Residue replacements in a nanobody against a Nocardia recombinase domain protein

The target is a resolvase/invertase-type recombinase catalytic domain-containing protein from Nocardia.

Target sequence: MSAEPDKSKWPKAIGYVRSDLAGDRRTEIDAAIRRRAAGAGYRLMGIVADGPVPDLLPALRRADAVAVITHDLEHVGGSPKSVCGFAALLTVDPADMWCWGYQPDW

Starting nanobody, numbered sequentially along the chain: EVQLVESGGGLVKPGGSLRLSCAASGFTFRLYAMAWFRQAPGKEREFVSKINWIGITEYADSVKGRFTISRDNAKNSLYLQMNSLRAEDTAVYYCARFDYDDGEDSPIWGQGTLVTVSS

A model of the two together, with the target as the first chain:
Amino acid sequence: MSAEPDKSKWPKAIGYVRSDLAGDRRTEIDAAIRRRAAGAGYRLMGIVADGPVPDLLPALRRADAVAVITHDLEHVGGSPKSVCGFAALLTVDPADMWCWGYQPDW
Amino acid sequence: EVQLVESGGGLVKPGGSLRLSCAASGFTFRLYAMAWFRQAPGKEREFVSKINWIGITEYADSVKGRFTISRDNAKNSLYLQMNSLRAEDTAVYYCARFDYDDGEDSPIWGQGTLVTVSS
């Protein structure tokens, strides 16, 4: 695999999914999160299921991660602001992204 | 359909400079990390440089300080500025978009542009 990227220096992300929103699509959503991470240049450290969104902060710290990837904004309460106070947020469908701070200062 | 089209390759003397371009189409360019790889005759394709969606860069040790990756999201374009070129930089240079399919990384490649560094 000469073309496979060396991900040791890639920034890290965690996925987040609400089981009640995913339903029977959980496997599809997990795969989409993995694909979104790779395309955006993140090493995905794992996917966290359920729990309140503020609990993502200690999960990010444990993984040394800087971004949350989720299927769509409903999983995080309908607004990127719930995550962008402490991490970048990426969505799968519709595909979008918000920098930490939710301001164009990047 | 996803397309990556490289240009800017050519013949250059050692110590010279070249700028490679990659025109991207068929996908939302700004959402993706992009990379340059190269393949010298008789060798495997090797990583050169990467730039993510927010502009954070990475370089292979062999090119650090000499090559600069950049992107222009408004033009759907990726660039590689190559300075202080050496004979060992001779290779076909490929633009790549990272992707993942069925448990494996699955980059999408352009056709390549040839860079020859020779006296």
């Amino acid at each position: 695999m000469s073309a496979e990227p060396d991900k040791s220096k890639w920034p890290k992300a965690i996925g987040y999914v609400r089981s009640d929103l995913a339903g029977d699509r959980r496997t599809e959503i997990d795969a989409a999160i993995r694909r979104r991470a790779a395309g955006a240049g993140y090493r995905l450290m794992g996917i966290v299921a359920d729990g309140p969104v503020p609990d993502l902060l200690p999960a990010l710290r444990r993984a040394d991660a800087v971004a949350v990837i989720t299927h769509d904004l409903e999983h995080v309460g309908g607004s990127p602001k719930s995550v962008c106070g402490f991490a970048a947020l990426l969505t799968v469908d519709p595909a979008d992204m918000w920098c930490w701070g939710y301001q164009p200062d990047w | 359909e996803v397309q990556l089209v490289e240009s800017g390759g050519g013949l250059v003397k050692p110590g010279g400079s070249l700028r490679l371009s990659c025109a991207a189409s068929g996908f939302t360019f700004r959402l993706y990390a992009m990379a340059w790889f190269r393949q010298a005759p008789g060798k495997e394709r090797e990583f050169v440089s990467k730039i993510n969606w927010i502009g954070i860069t990475e370089y292979a040790d062999s090119v650090k300080g000499r090559f600069t990756i950049s992107r222009d999201n408004a033009k759907n374009s990726l660039y590689l500025q190559m300075n202080s070129l050496r004979a060992e930089d001779t290779a076909v240079y490929y633009c790549a978009r990272f992707d993942y399919d069925d448990g494996e990384d699955s980059p999408i490649w352009g056709q390549g542009t040839l860079v020859t560094v020779s006296s």

All structures and outcomes here are computed rather than measured, with each effect drawn from a comparison of predicted interfaces.

1. The first step makes D101Y in the starting design, which serves as the template, or best design so far. Binder D101, in CDR3, has no steady contact with the target. If D101Y is introduced, binding is predicted to weaken greatly. The variant cannot be placed reliably on the target, and the contacts do not explain the loss.

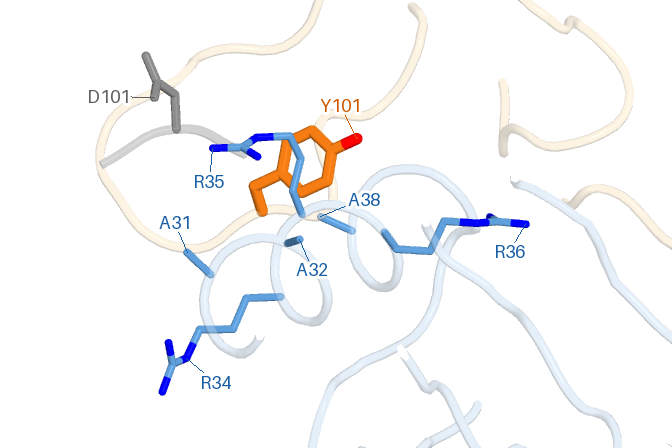
D101Y, laid onto the template's pose near target R34, R35 and A38, with the old side chain gray, the new one orange and target residues blue. In every panel, a dashed line is a polar contact in that particular model; some don't hold up in repeat predictions, and the text doesn't count them.

2. E58A shortens a CDR2 glutamate that rests against target K9. Here is how the variant fares: it is predicted to bind far worse. No dependable complex emerges. Alanine gives up both reach and negative charge, either of which may matter beside a lysine.

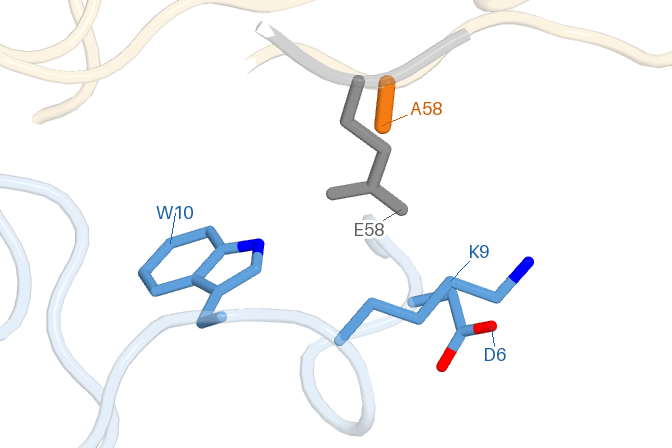
E58A with target D6, K9 and W10.

3. W53I replaces a CDR2 tryptophan that lies against target A40, M97 and C99 and hydrogen-bonds to Y42. Per the model, W53I probably lowers affinity. Its placement is uncertain, but isoleucine lacks the broad ring and hydrogen-bond donor that seem to suit this mostly nonpolar patch.

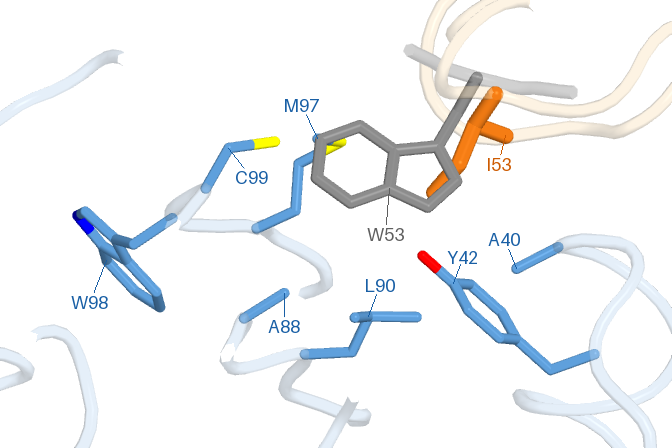
W53I with target A40, Y42, M97 and C99.

4. R30K/E58D/F98Y makes a conservative replacement in each CDR. Binder R30 grazes target D96 and M97, E58 meets target K9, and F98 sits against target P5 and W10. The predicted affinity shows a steep decline from the template. With no trustworthy pose and three changes at once, the loss cannot be assigned to any one.

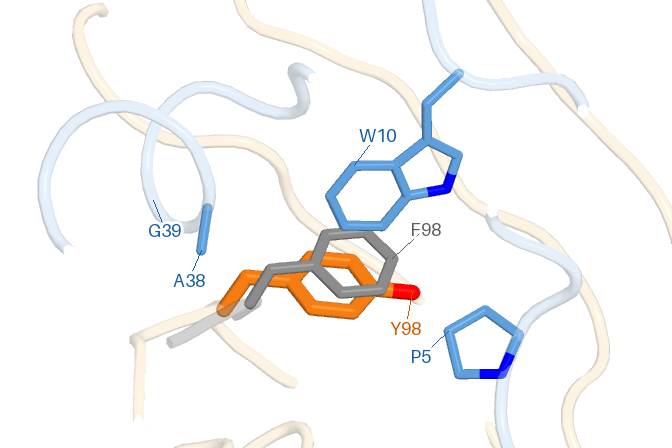
F98Y with target P5, W10, A38 and G39.

5. R30G removes the CDR1 side chain that brushes target D96 and M97. The variant's computed affinity decreases sharply. Its binding position is unresolved, and so light a contact hardly explains the result. Glycine may loosen the loop, or the positive charge near target D96 may be missed.

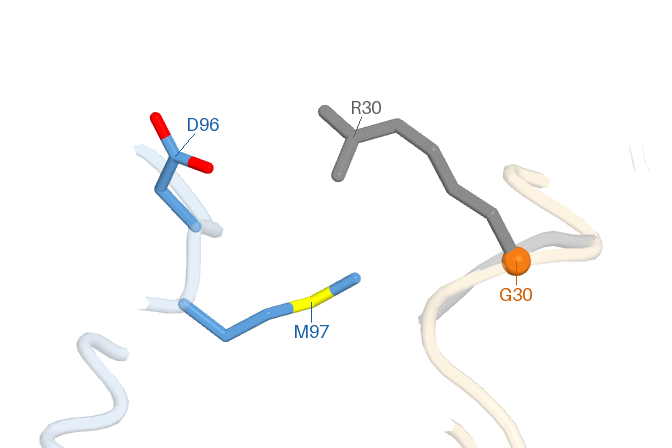
R30G, laid onto the template's pose, with target D96 and M97.

6. I54E puts an acid in CDR2 where isoleucine only just reaches target C99. Given I54E, the variant is expected to surpass the template in binding. E54 now rests against target C99, perhaps using its methylene groups while its charged tip stays solvated. I54E is carried forward into the template.

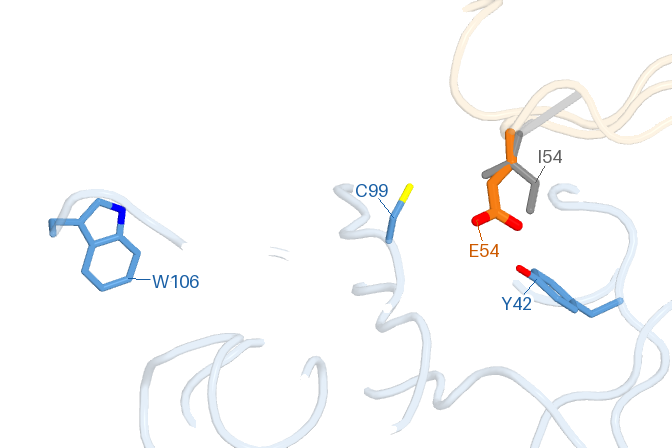
I54E with target Y42, C99 and W106.

7. Y32L replaces the CDR1 tyrosine that covers target G39. With Y32L in the binder, modelled binding weakens markedly. The variant has no reliable pose. A helical glycine leaves backbone exposed, and a flat ring probably fits over it better than branched leucine does.

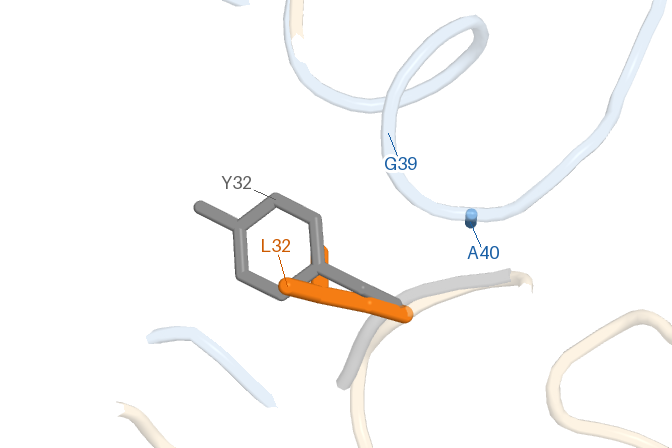
Y32L with target G39 and A40.

8. W53F/F98L/Y100F alters three aromatics. Binder W53 touches target A40, L90, M97 and C99 and hydrogen-bonds to Y42. In CDR3, F98 meets target P5 and W10, and Y100 lies along target R34, R35 and A38. The upshot is much worse predicted binding. No clear arrangement emerges and no single replacement can be blamed, but staying hydrophobic at all three sites appears insufficient.

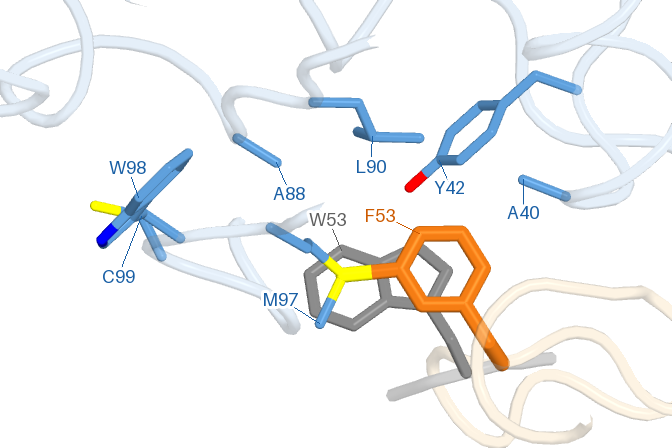
W53F with target A40, Y42, L90, M97 and C99.

9. I56R adds a positive charge at a CDR2 position with no consistent target contact. According to the model, I56R probably lowers affinity a great deal. The complex is poorly defined, and the contacts offer no reason.

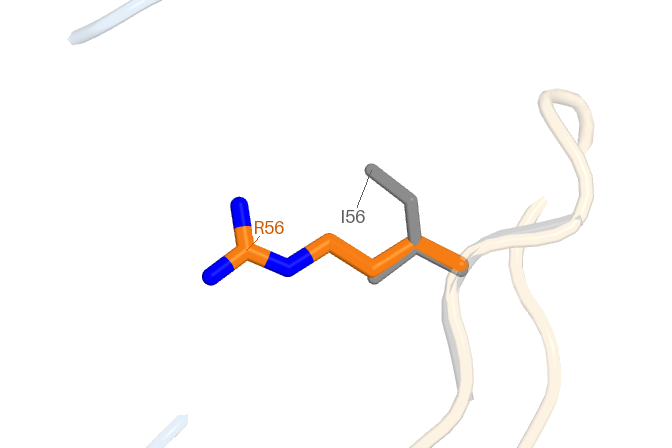
I56R, with no target residue near enough to be drawn.

10. K50G/E54W/F98N changes CDR2 and CDR3. Binder K50 leans on target W10, E54 on target C99, and F98 on target P5 and W10. The computed verdict is a large decline from the template. No pose is dependable. Stripping both partners from target W10 could be costly, as could a bulky ring at binder position 54, but this step cannot separate them.

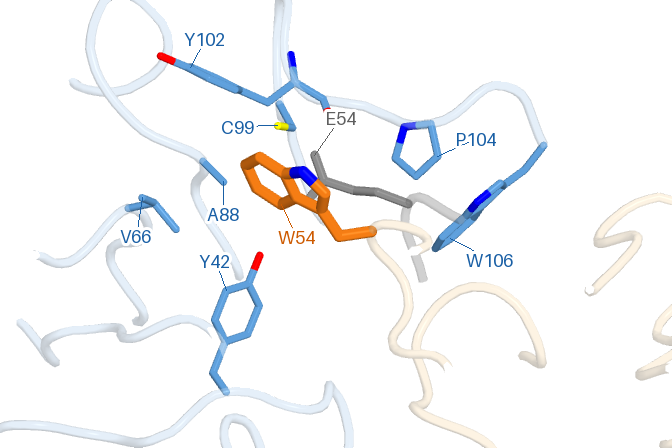
E54W with target Y42, V66, C99 and W106.

11. R30T/L31V/Y32R rewrites part of CDR1. Binder R30 skims target D96 and M97, L31 contacts target A95 and M97, and Y32 covers target G39. The variant's predicted affinity drops steeply. Its placement is unclear, though together the replacements plausibly spoil the loop's fit across the target's helix and strand.

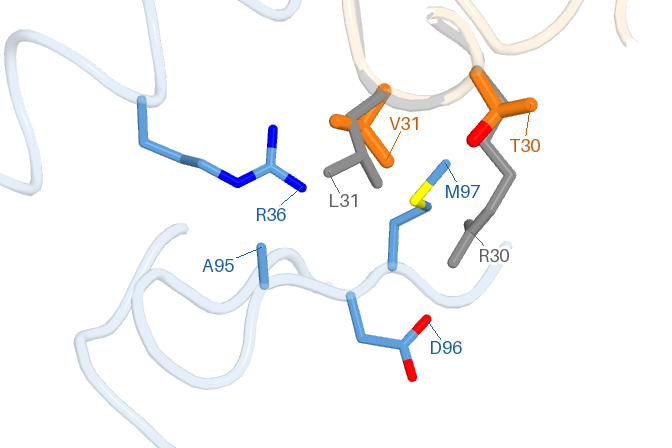
L31V and R30T, laid onto the template's pose, with target R36, A95, D96 and M97.

12. K50F swaps the CDR2 lysine beside target W10 for an aromatic residue. Given K50F, the variant is expected to roughly equal the template. F50 keeps the contact with target W10 and adds P11 and G41. Either a ring or lysine's hydrocarbon stem seems adequate here, so extra contacts need not bring a gain. The template keeps K50.

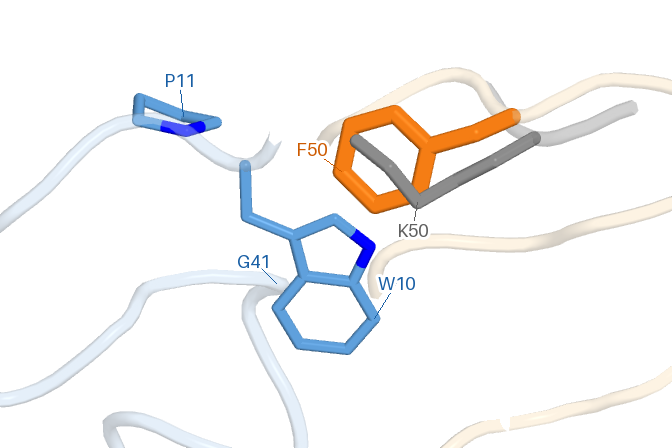
K50F with target W10, P11 and G41.

13. Y32K puts a flexible, charged chain in place of the CDR1 ring over target G39. If Y32K is introduced, binding is expected to weaken severely. There is no reliable pose. Since nonpolar leucine also loses, tyrosine's shape or hydroxyl probably matters more than hydrophobicity alone.

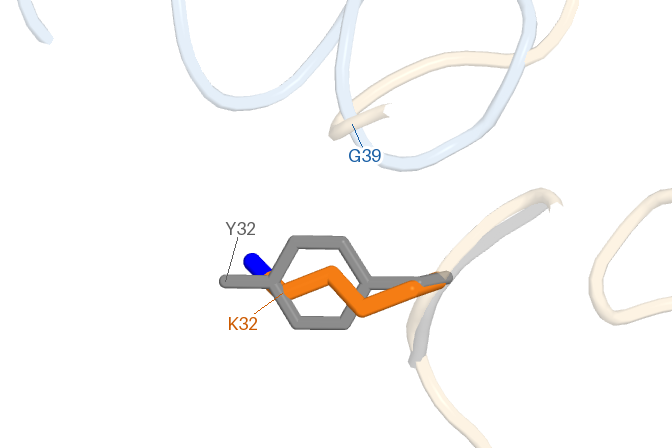
Y32K, laid onto the template's pose, with target G39.

14. W53I returns, now beside binder E54. The tryptophan contacts target A40, L90, M97 and C99 and hydrogen-bonds to Y42. Here the variant comes out with worse predicted binding. I53 touches target A40, Y42, L90 and M97, but loses the hydrogen bond and the C99 contact. These losses likely outweigh new contacts from binder L31 to target D96 and from framework F47 to target A3 and E4.

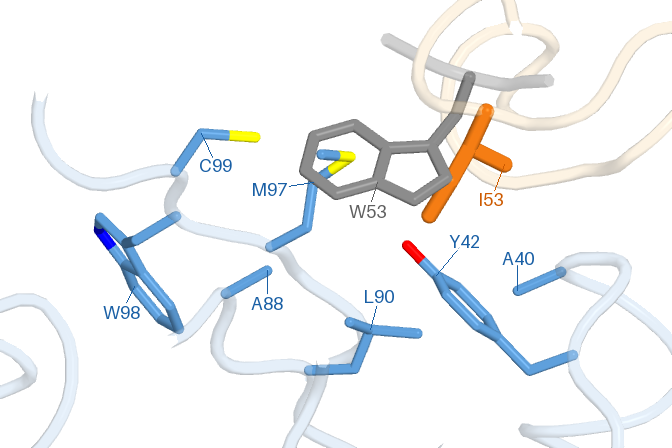
W53I with target A40, Y42, L90, M97 and C99.

15. Y100V shrinks the CDR3 residue lying along target R34, R35 and A38. Per the model, Y100V probably cuts affinity sharply. The variant cannot be positioned with confidence. Valine is presumably too short to span this helix face, where a ring can lie against the long arginine side chains.

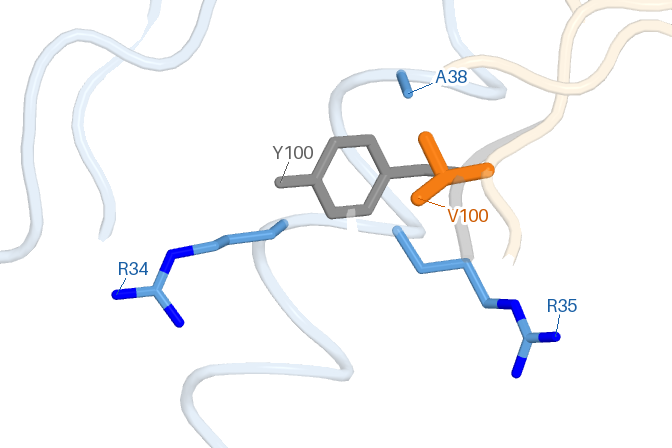
Y100V with target R34, R35 and A38.

16. N52D/G55L/I56R reworks CDR2. Binder N52 grazes target A40, while G55 and I56 make no steady contact. The predicted affinity shows an improvement over the template. R56 now rests on target P11, D52 lightly touches target P11 and A40, and L55 has no steady partner. Binder W53 loses target A40, and binder Y100 loses target R35. Because I56R alone fares badly in step 9, its neighbors evidently matter, perhaps by balancing its charge or reshaping the turn. All three replacements join the template.

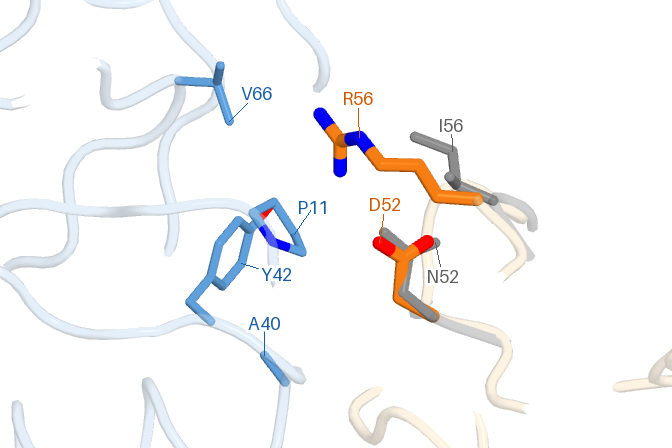
I56R and N52D with target P11, A40, Y42 and V66.

17. F98Y adds a hydroxyl to the CDR3 ring against target P5 and W10. The variant's modelled affinity increases. Y98 keeps both contacts, while binder L31 gains packing against target R36 and binder Y100 regains target R35. The benefit may come from a small resettling of the interface. F98Y is carried forward, a reminder that a losing combination such as step 4 says little about each member.

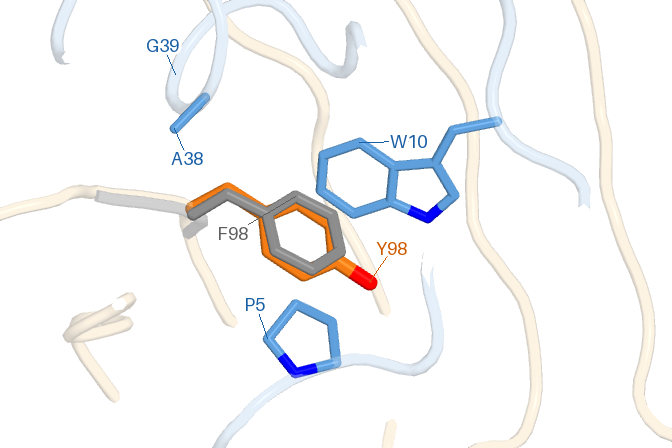
F98Y with target P5, W10, A38 and G39.

18. R30L/L31V/D105I changes CDR1 and CDR3. Binder R30 now forms a salt bridge with target D96 and touches M97. Binder L31 contacts target R36, A95 and M97, with a backbone hydrogen bond to R36. Binder D105 pairs with target K7 and touches P5, near the like-charged E4. Given these replacements, the variant is expected to fall far short of the template. L30 keeps target M97, V31 keeps all but the packing against target R36, and I105 touches target P5, K7, W10 and A38. Both salt bridges vanish, as does one between binder D99 and target R35. Losing these pairs probably outweighs the added contacts and relieved repulsion, though no replacement is isolated.

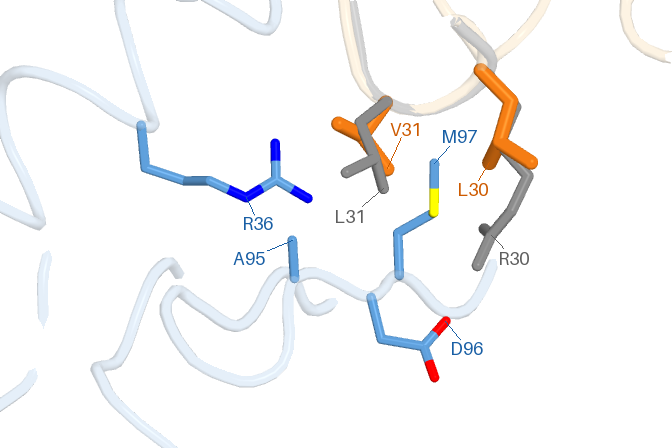
L31V and R30L with target R36, A95, D96 and M97.

19. Y100H places a smaller, more polar ring where CDR3 meets target R34, R35 and A38. With Y100H introduced, binding is predicted to weaken. H100 keeps target R35 and A38 but misses R34. Target R35 also loses its salt bridge with binder D99 and its unfavorable closeness to binder R97, while binder K50 gains a hydrogen bond to the backbone of target G41. As with valine, reduced coverage of the helix is a likely cause, and the template keeps Y100.

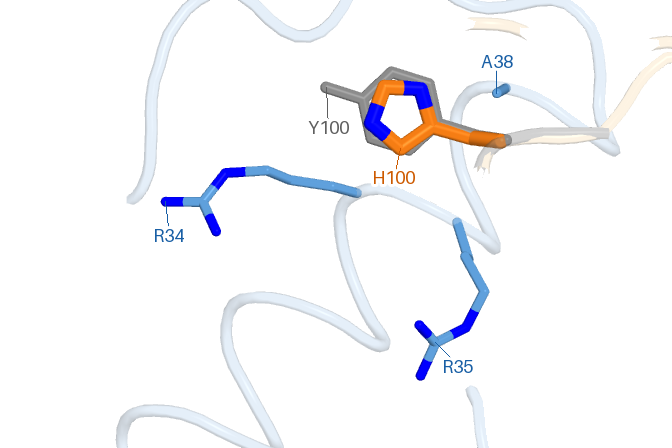
Y100H with target R34, R35 and A38.

The best design is the template from step 17, carrying N52D/I54E/G55L/I56R/F98Y. It is predicted to bind far better than the starting nanobody, with a confidently modelled interface.

Final sequence: EVQLVESGGGLVKPGGSLRLSCAASGFTFRLYAMAWFRQAPGKEREFVSKIDWELRTEYADSVKGRFTISRDNAKNSLYLQMNSLRAEDTAVYYCARYDYDDGEDSPIWGQGTLVTVSS

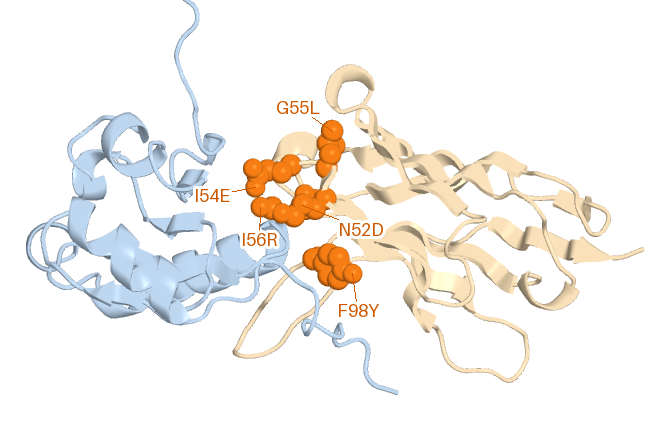
The final complex, with the target pale blue, the binder pale orange and the side chains that differ from the start as orange spheres.

Against this target, the predictions favor four aromatic binder residues: Y32 over target G39, Y98 against target P5 and W10, Y100 along target R34, R35 and A38, and W53 on target A88, L90, M97 and C99 with a hydrogen bond to Y42. The backbones of binder L31 and A33 add hydrogen bonds to target R36 and G39, and binder position 50 accepts lysine or phenylalanine.

Around these, the favored design matches charges: binder R30 with target D96, and binder E58, D99 and D105 with target K9, R35 and K7, respectively. In CDR2, the predictions prefer E54, which hydrogen-bonds to target Y42 in the final complex, and D52/L55/R56 as a set. They disfavor shrinking the aromatics, trading the salt-bridging residues together for hydrophobic ones, cutting back binder R30 or E58, placing tyrosine at binder position 101, and introducing R56 alone.